Tuning a nanobody against a T9SS sorting domain

The starting design is a nanobody that sits against the loops and short stretches of strand of its target, a T9SS type A sorting domain-containing protein from Bacteroidota. All structures and effects here are computed at the binding interface rather than measured.

Target: MLSPNPTGTYFLITKNEVDAEEYSVDIKDVSGRVILQTDNYTFGKLIDIRNVAQGIYLVVISKPNEVMFTQKLVITK

Starting nanobody, numbered sequentially along the chain: QVQLQESGGGLVQAGGSLRLSCAASGSKLVLEQMGWYRQAPGKLRELVAAILRDGGAAYADSVKGRFTISRDNAKNTVYLQMNSLKAEDTAVYYCNAHLDVRGKVLVYWGQGTQVTVSS

Predicted starting complex, target first:
């Protein structure tokens, strides 16, 4: 779950069962281009998107060899 | 060994205000992120607001314009000013903190404080 969404500044990712594992997070634009990436994301950590243009994005949360889930992010300014 | 202690909860009439505080003890390091979540009976725990060391913050849509998160880095303390309270704000409010130790993020939770908004 992404929260807040829509957002213009920050958001975070949560799930019902909180764990301390590290995940990869990709934020992709509509053309499929990765515009932000991190390999050390822990659920609940704020992600800064202040420098990302308004629009619709796809947030992909994954581990090596496995996509965990994908969610739409709406960035508004 | 970080311990989080919430205070400031209680019973308040709709339209009223409360200020929650959460002090972290057991670390000399400034916590990278602090925040507030809430859980009402029969519902999932949800974000209320979170704030970074530098003051960058995010709010749930349901509280924007009514709640303000702030922090005092010297005291490792986070605050939640809750104005224009509604019955829907009734929940247990949990303090949350993230400590970055050599690239490893440690996550801590308080035991929660009850906020009850009566009509």
């Amino acid at each position: 779950m992404l929260s807040p969404n829509p957002t213009g500044t920050y958001f975070l990712i949560t799930k019902n069962e909180v764990d301390a594992e590290e995940y990869s997070v990709d934020i992709k634009d509509v053309s499929g281009r990765v515009i932000l990436q991190t390999d050390n994301y822990t659920f609940g950590k704020l992600i800064d998107i202040r420098n990302v243009a308004q629009g619709i994005y796809l947030v992909v949360i994954s581990k090596p060899n496995e996509v965990m889930f994908t969610q739409k992010l709406v960035i508004t300014k | 060994q970080v311990q989080l202690q919430e205070s400031g909860g209680g019973l308040v009439q709709a339209g009223g205000s409360l200020r929650l505080s959460c002090a972290a003890s057991g670390s000399k390091l400034v916590l990278e992120q602090m925040g507030w979540y809430r859980q009402a009976p029969g519902k999932l725990r949800e974000l209320v607001a979170a704030i970074l060391r530098d003051g960058g913050a995010a709010y749930a849509d349901s509280v924007k314009g009514r709640f303000t998160i702030s922090r005092d880095n010297a005291k490792n303390t986070v605050y939640l000013q809750m104005n224009s309270l509604k019955a829907e704000d009734t929940a247990v409010y949990y303090c949350n903190a993230h400590l970055d130790v050599r690239g490893k993020v440690l996550v801590y939770w308080g035991q929660g404080t009850q906020v009850t908004v009566s009509s």

The nanobody's Q33, in CDR1, hydrogen bonds to the target's backbone at G44 and L46. In CDR2, A50, L52 and A58 cover a patch formed by the target's P4, Y10 and L46. In CDR3, H98 and V105 meet the target's G44 and T42. Framework L44 touches the target's N16, and L47 its S3 and L12. Each mutant is built on, and compared with, the best design so far, the incumbent.

Does G56L+H98S make the nanobody less effective at binding? G56, in CDR2, grazes the target's Y10 and L46, while H98 rests against its G44. Prediction: yes, much less effective. L56 reaches the target's Y10, D48 and R50, but S98 finds no lasting partner. The pose shifts, bringing the nanobody's D54 near the target's R50 but also its like-charged D48. The nanobody's Q33 and A50 stop resting on the target's L46, which may cost more than the new contacts repay.

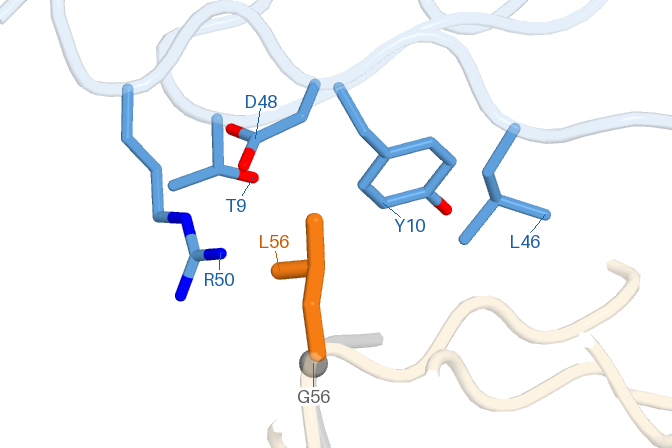
G56L near the target's Y10, D48 and R50, with the old side chain gray, the new one orange and target residues blue. Each close-up shows one of several predicted models, with close polar atoms joined by dashes; the text follows the consensus of the predictions, so the two can differ.

Should A50V+Y59W be avoided? A50 touches the target's L46, and Y59, also in CDR2, skims its P4. Prediction: yes, binding drops. V50 adds contact with the target's L12, and W59 remains peripheral. The contacts don't explain the loss.

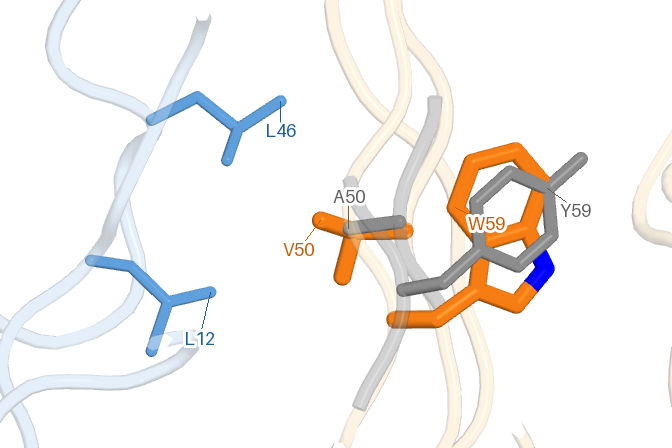
A50V and Y59W, with the target's L12 and L46.

Is L52T+A58G likely to harm binding? L52 lies against the target's Y10 and L46, and A58 against its P4 and Y10. Prediction: yes, likely very harmful. Both smaller residues lose Y10, and the nanobody's L47 loses the target's S3. Trimming both side chains probably leaves this hydrophobic patch poorly covered.

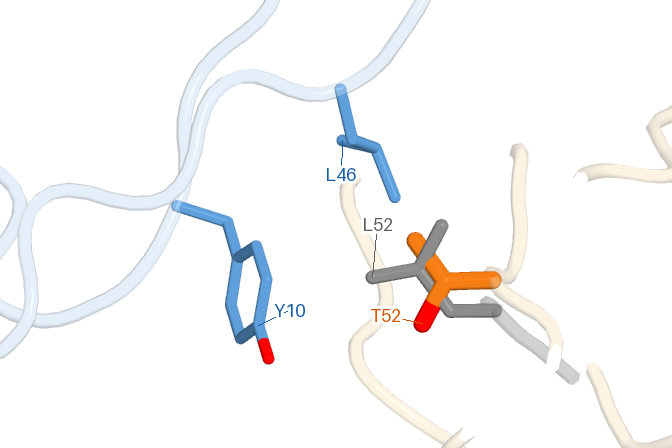
L52T beside the target's Y10 and L46.

Does L52T+H98Q make the nanobody less effective? L52 spans the target's Y10 and L46, and H98 meets its G44. Prediction: yes, less effective. Q98 hydrogen bonds to the target's G44 backbone and touches K45, but T52 again misses Y10. The new bond may not make up for the lost aromatic contact.

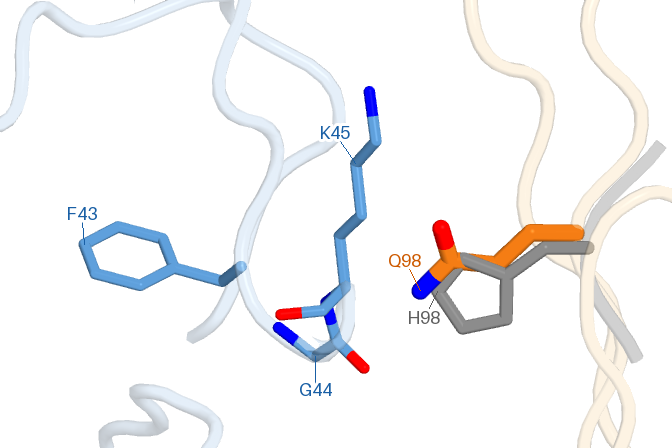
H98Q with the target's F43, G44 and K45.

Should G56I+V105T be avoided? G56 brushes the target's Y10 and L46, and V105 rests on its T42. Prediction: yes, binding drops sharply. No reliable bound arrangement emerges, so contacts cannot show which mutation is responsible. This is, however, the second poor result with a bulky hydrophobic residue at position 56.

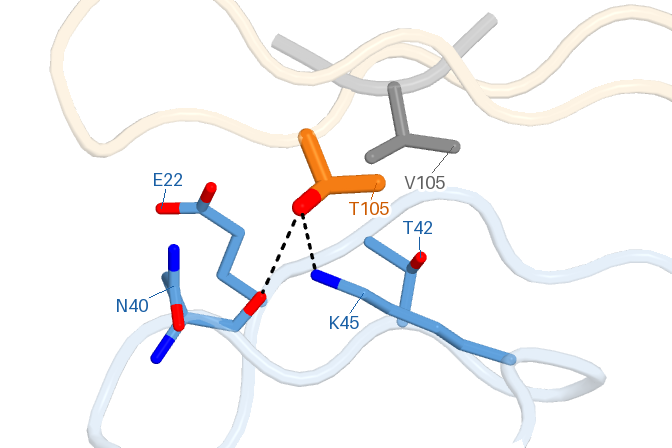
V105T near the target's E22, N40, T42 and K45.

Is A58Y likely to harm binding? A58 puts its methyl group against the target's P4 and Y10. Prediction: yes, likely very harmful. The nanobody's placement becomes uncertain with this single mutation, suggesting that a tyrosine ring is too big for the space.

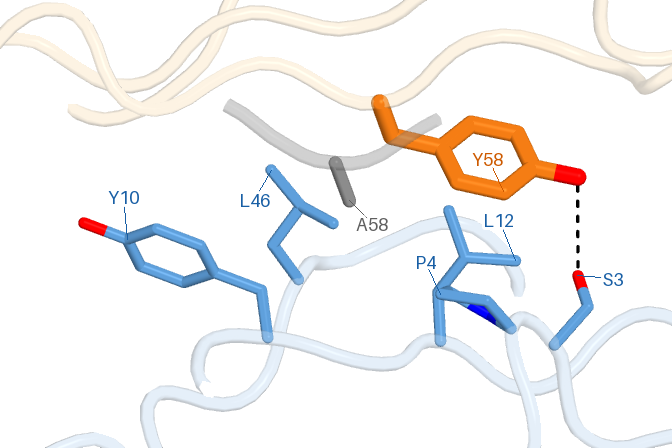
A58Y among the target's P4, Y10, L12 and L46.

Does Q33G+A57Y make the nanobody less effective? Q33 bonds to the target's backbone at G44 and L46, while A57, in CDR2, grazes its T9 and Y10. Prediction: yes, much less effective. The complex cannot be modelled with confidence. Glycine has no side chain to make those hydrogen bonds, though the added tyrosine could also be at fault.

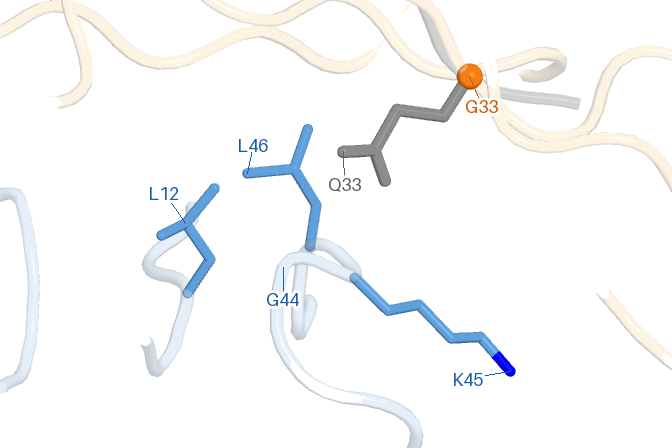
Q33G laid onto the incumbent's pose, with the target's G44, K45 and L46.

Should L52A+A58Q be avoided? Both original residues touch the target's Y10, with L52 also reaching L46 and A58 reaching P4. Prediction: yes, binding falls steeply. The mutant finds no dependable position. Shortening one hydrophobic side chain and making the other long and polar plausibly spoils the fit.

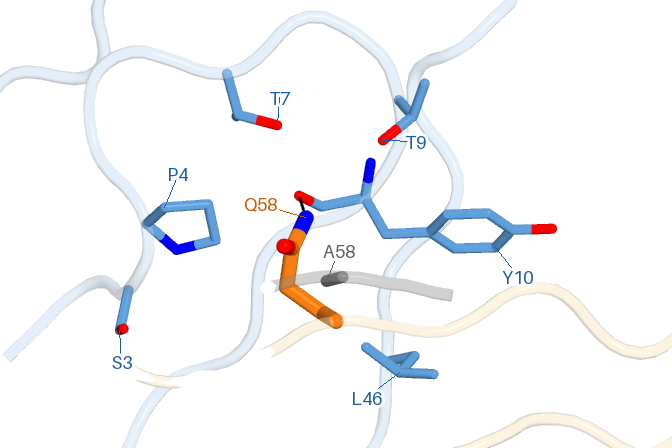
A58Q near the target's P4, Y10 and L46.

Is Q33L+G103K likely to harm binding? Q33 holds the target's G44 and L46 backbone, and G103, in CDR3, just reaches its E22. Prediction: yes, likely very harmful. How the mutant sits is unresolved. Leucine is close to glutamine in size but lacks its amide, so lost hydrogen bonds are a plausible cause, although the lysine's role is unknown.

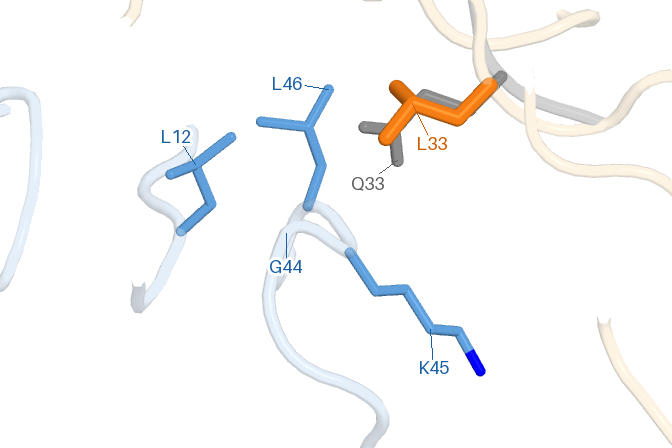
Q33L laid onto the incumbent's pose, beside the target's G44, K45 and L46.

Does L52F+Y59L make the nanobody less effective? L52 bridges the target's Y10 and L46, while Y59 skims its P4. Prediction: yes, much less effective. No trustworthy pose appears. Position 52 is the more engaged of the two, so a rigid ring crowding that spot is one possible reason.

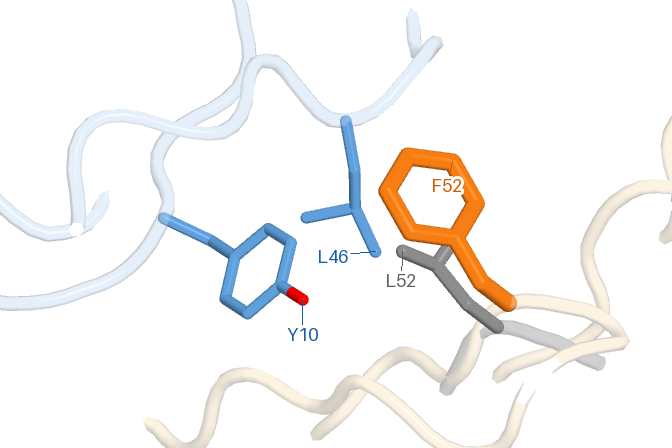
L52F with the target's Y10 and L46.

Should A58V be avoided? A58 sits against the target's P4 and Y10. Prediction: no, it boosts binding. V58 keeps both contacts and adds the target's L46. Valine seems to fill the space without the bulk of tyrosine or the polarity of glutamine. This mutant becomes the incumbent.

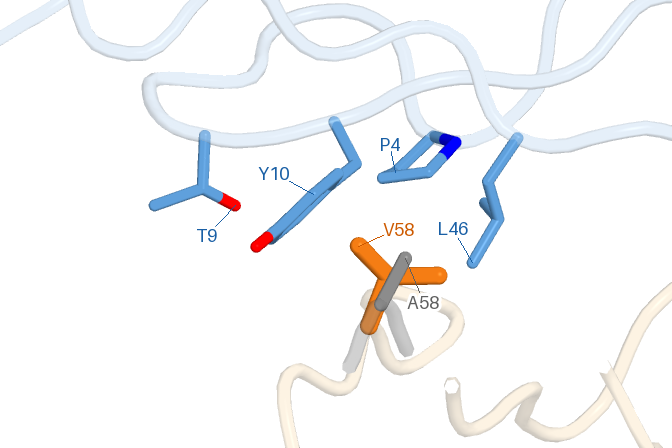
A58V among the target's P4, Y10 and L46.

Is G56D+V105T likely to harm binding? In the incumbent, G56 grazes the target's Y10, and V105 lightly touches its T42 and K45. Prediction: no, likely beneficial. D56 lies against the target's Y10, hydrogen bonds to it and forms a salt bridge with R50. T105 rests on the target's T42 and hydrogen bonds to K45, which also gains a salt bridge with the nanobody's D100. V105T fared badly with G56I, hinting that the acid suits this site, though that mutant also lacked V58. Both mutations join the incumbent.

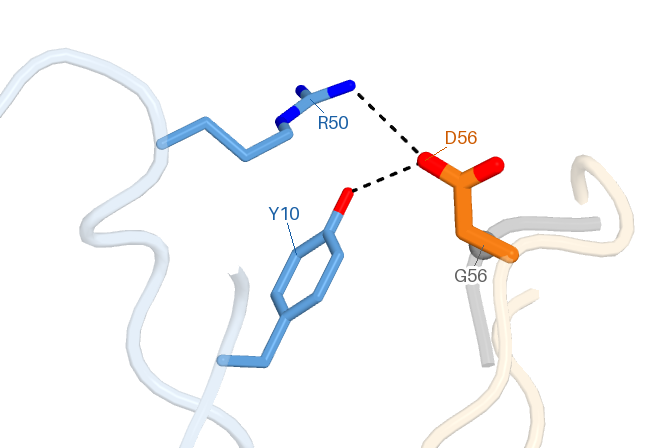
G56D with the target's Y10 and R50.

Does L52M+D56H make the nanobody less effective? L52 covers the target's Y10 and L46, and D56 engages its Y10 and R50. Prediction: yes, much less effective. M52 keeps both of leucine's partners. H56 still touches Y10 but no longer hydrogen bonds to it, and trades the R50 salt bridge for a hydrogen bond. Losing the negative charge is the likelier cause, though methionine may contribute.

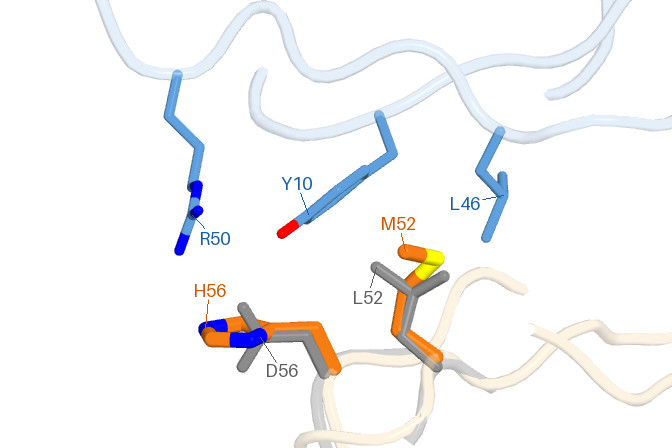
D56H and L52M near the target's Y10, L46 and R50.

Should Y59R be avoided? Y59 makes only glancing contact with the target's P4. Prediction: not necessarily; it's about neutral. R59 is just as peripheral, which probably explains why such different chemistry matters so little. The incumbent keeps Y59.

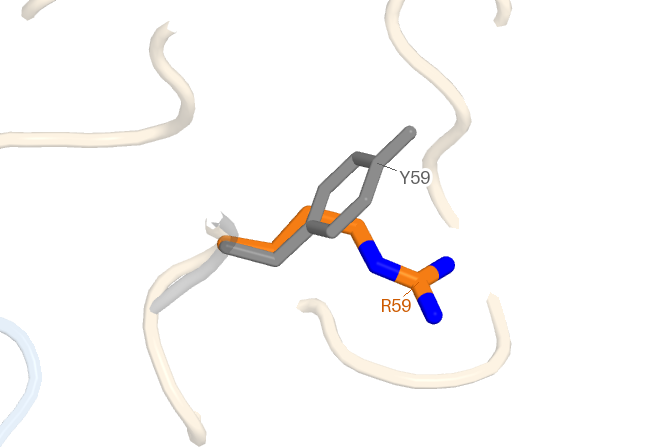
Y59R, with no target residue close enough to be drawn.

Is L31M+H98L likely to harm binding? L31, in CDR1, has no consistent target contact, while H98 now lies against the target's G44 and K45. Prediction: no, likely beneficial. M31 also has no lasting partner, and L98 keeps only K45. The nanobody's V58 loses the target's L46, and T105 loses its hydrogen bond to K45. Leucine may suit the lysine's hydrocarbon stem, but the contacts don't account for the gain. Both mutations join the incumbent.

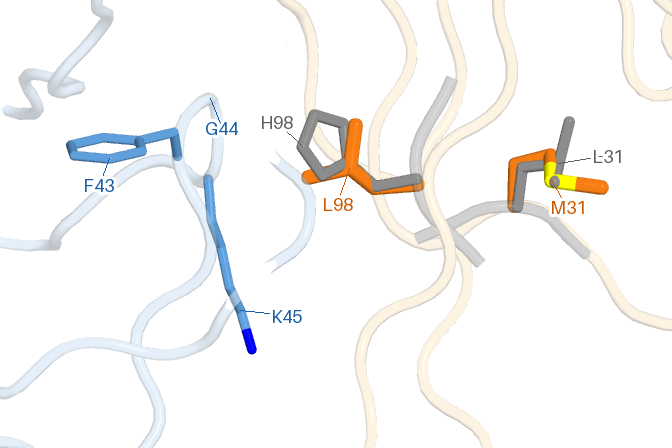
H98L and L31M, with the target's F43, G44 and K45.

Does V58K make the nanobody less effective? V58 nestles against the target's P4 and Y10. Prediction: yes, much less effective. The mutant has no convincing placement, probably because a long, charged side chain fits poorly where a compact hydrophobic one sat. V58 stays.

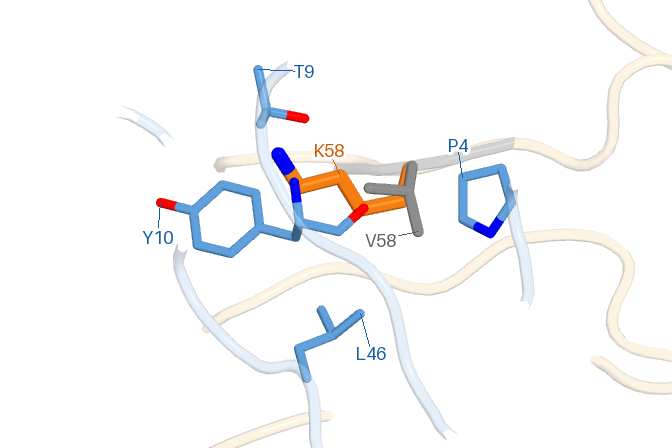
V58K laid onto the incumbent's pose, near the target's P4, Y10 and L46.

The best design carries L31M+G56D+A58V+H98L+V105T. It has a confidently modelled interface and is predicted to bind far better than the start.

Final nanobody: QVQLQESGGGLVQAGGSLRLSCAASGSKLVMEQMGWYRQAPGKLRELVAAILRDGDAVYADSVKGRFTISRDNAKNTVYLQMNSLKAEDTAVYYCNALLDVRGKTLVYWGQGTQVTVSS

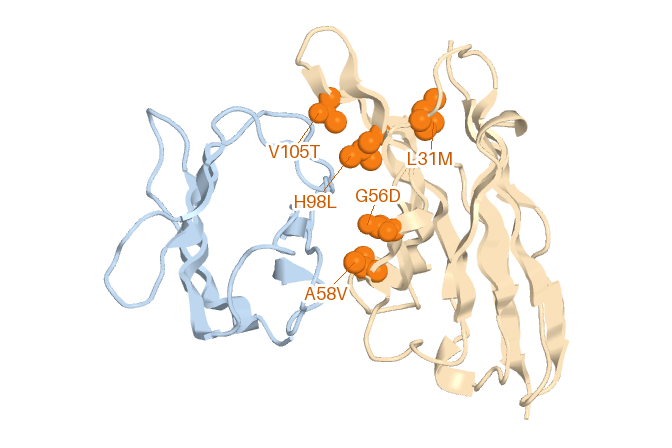
The whole final complex, with the target pale blue, the nanobody pale orange and side chains that differ from the start as orange spheres.

For this target, the predictions favor close hydrophobic cover of its P4, Y10 and L46, bordered by polar contacts. The clearest evidence is at nanobody position 58, where valine beats alanine, and tyrosine and lysine fare far worse. The predictions also favor keeping the nanobody's Q33 for the target's backbone, along with A50 and L52 for its L46, although these positions were only changed in pairs. Framework L44 and L47 keep their contacts but were never varied.

At the borders, the favored nanobody has D56 facing the target's Y10 and R50, L98 and D100 at its K45, and T105 on its T42. Position 59 tolerates arginine, and M31 has no evident role. The changes to avoid are large or charged residues at 58, bulky hydrophobic residues at 56, shrinking or enlarging L52, and removing the amide at 33.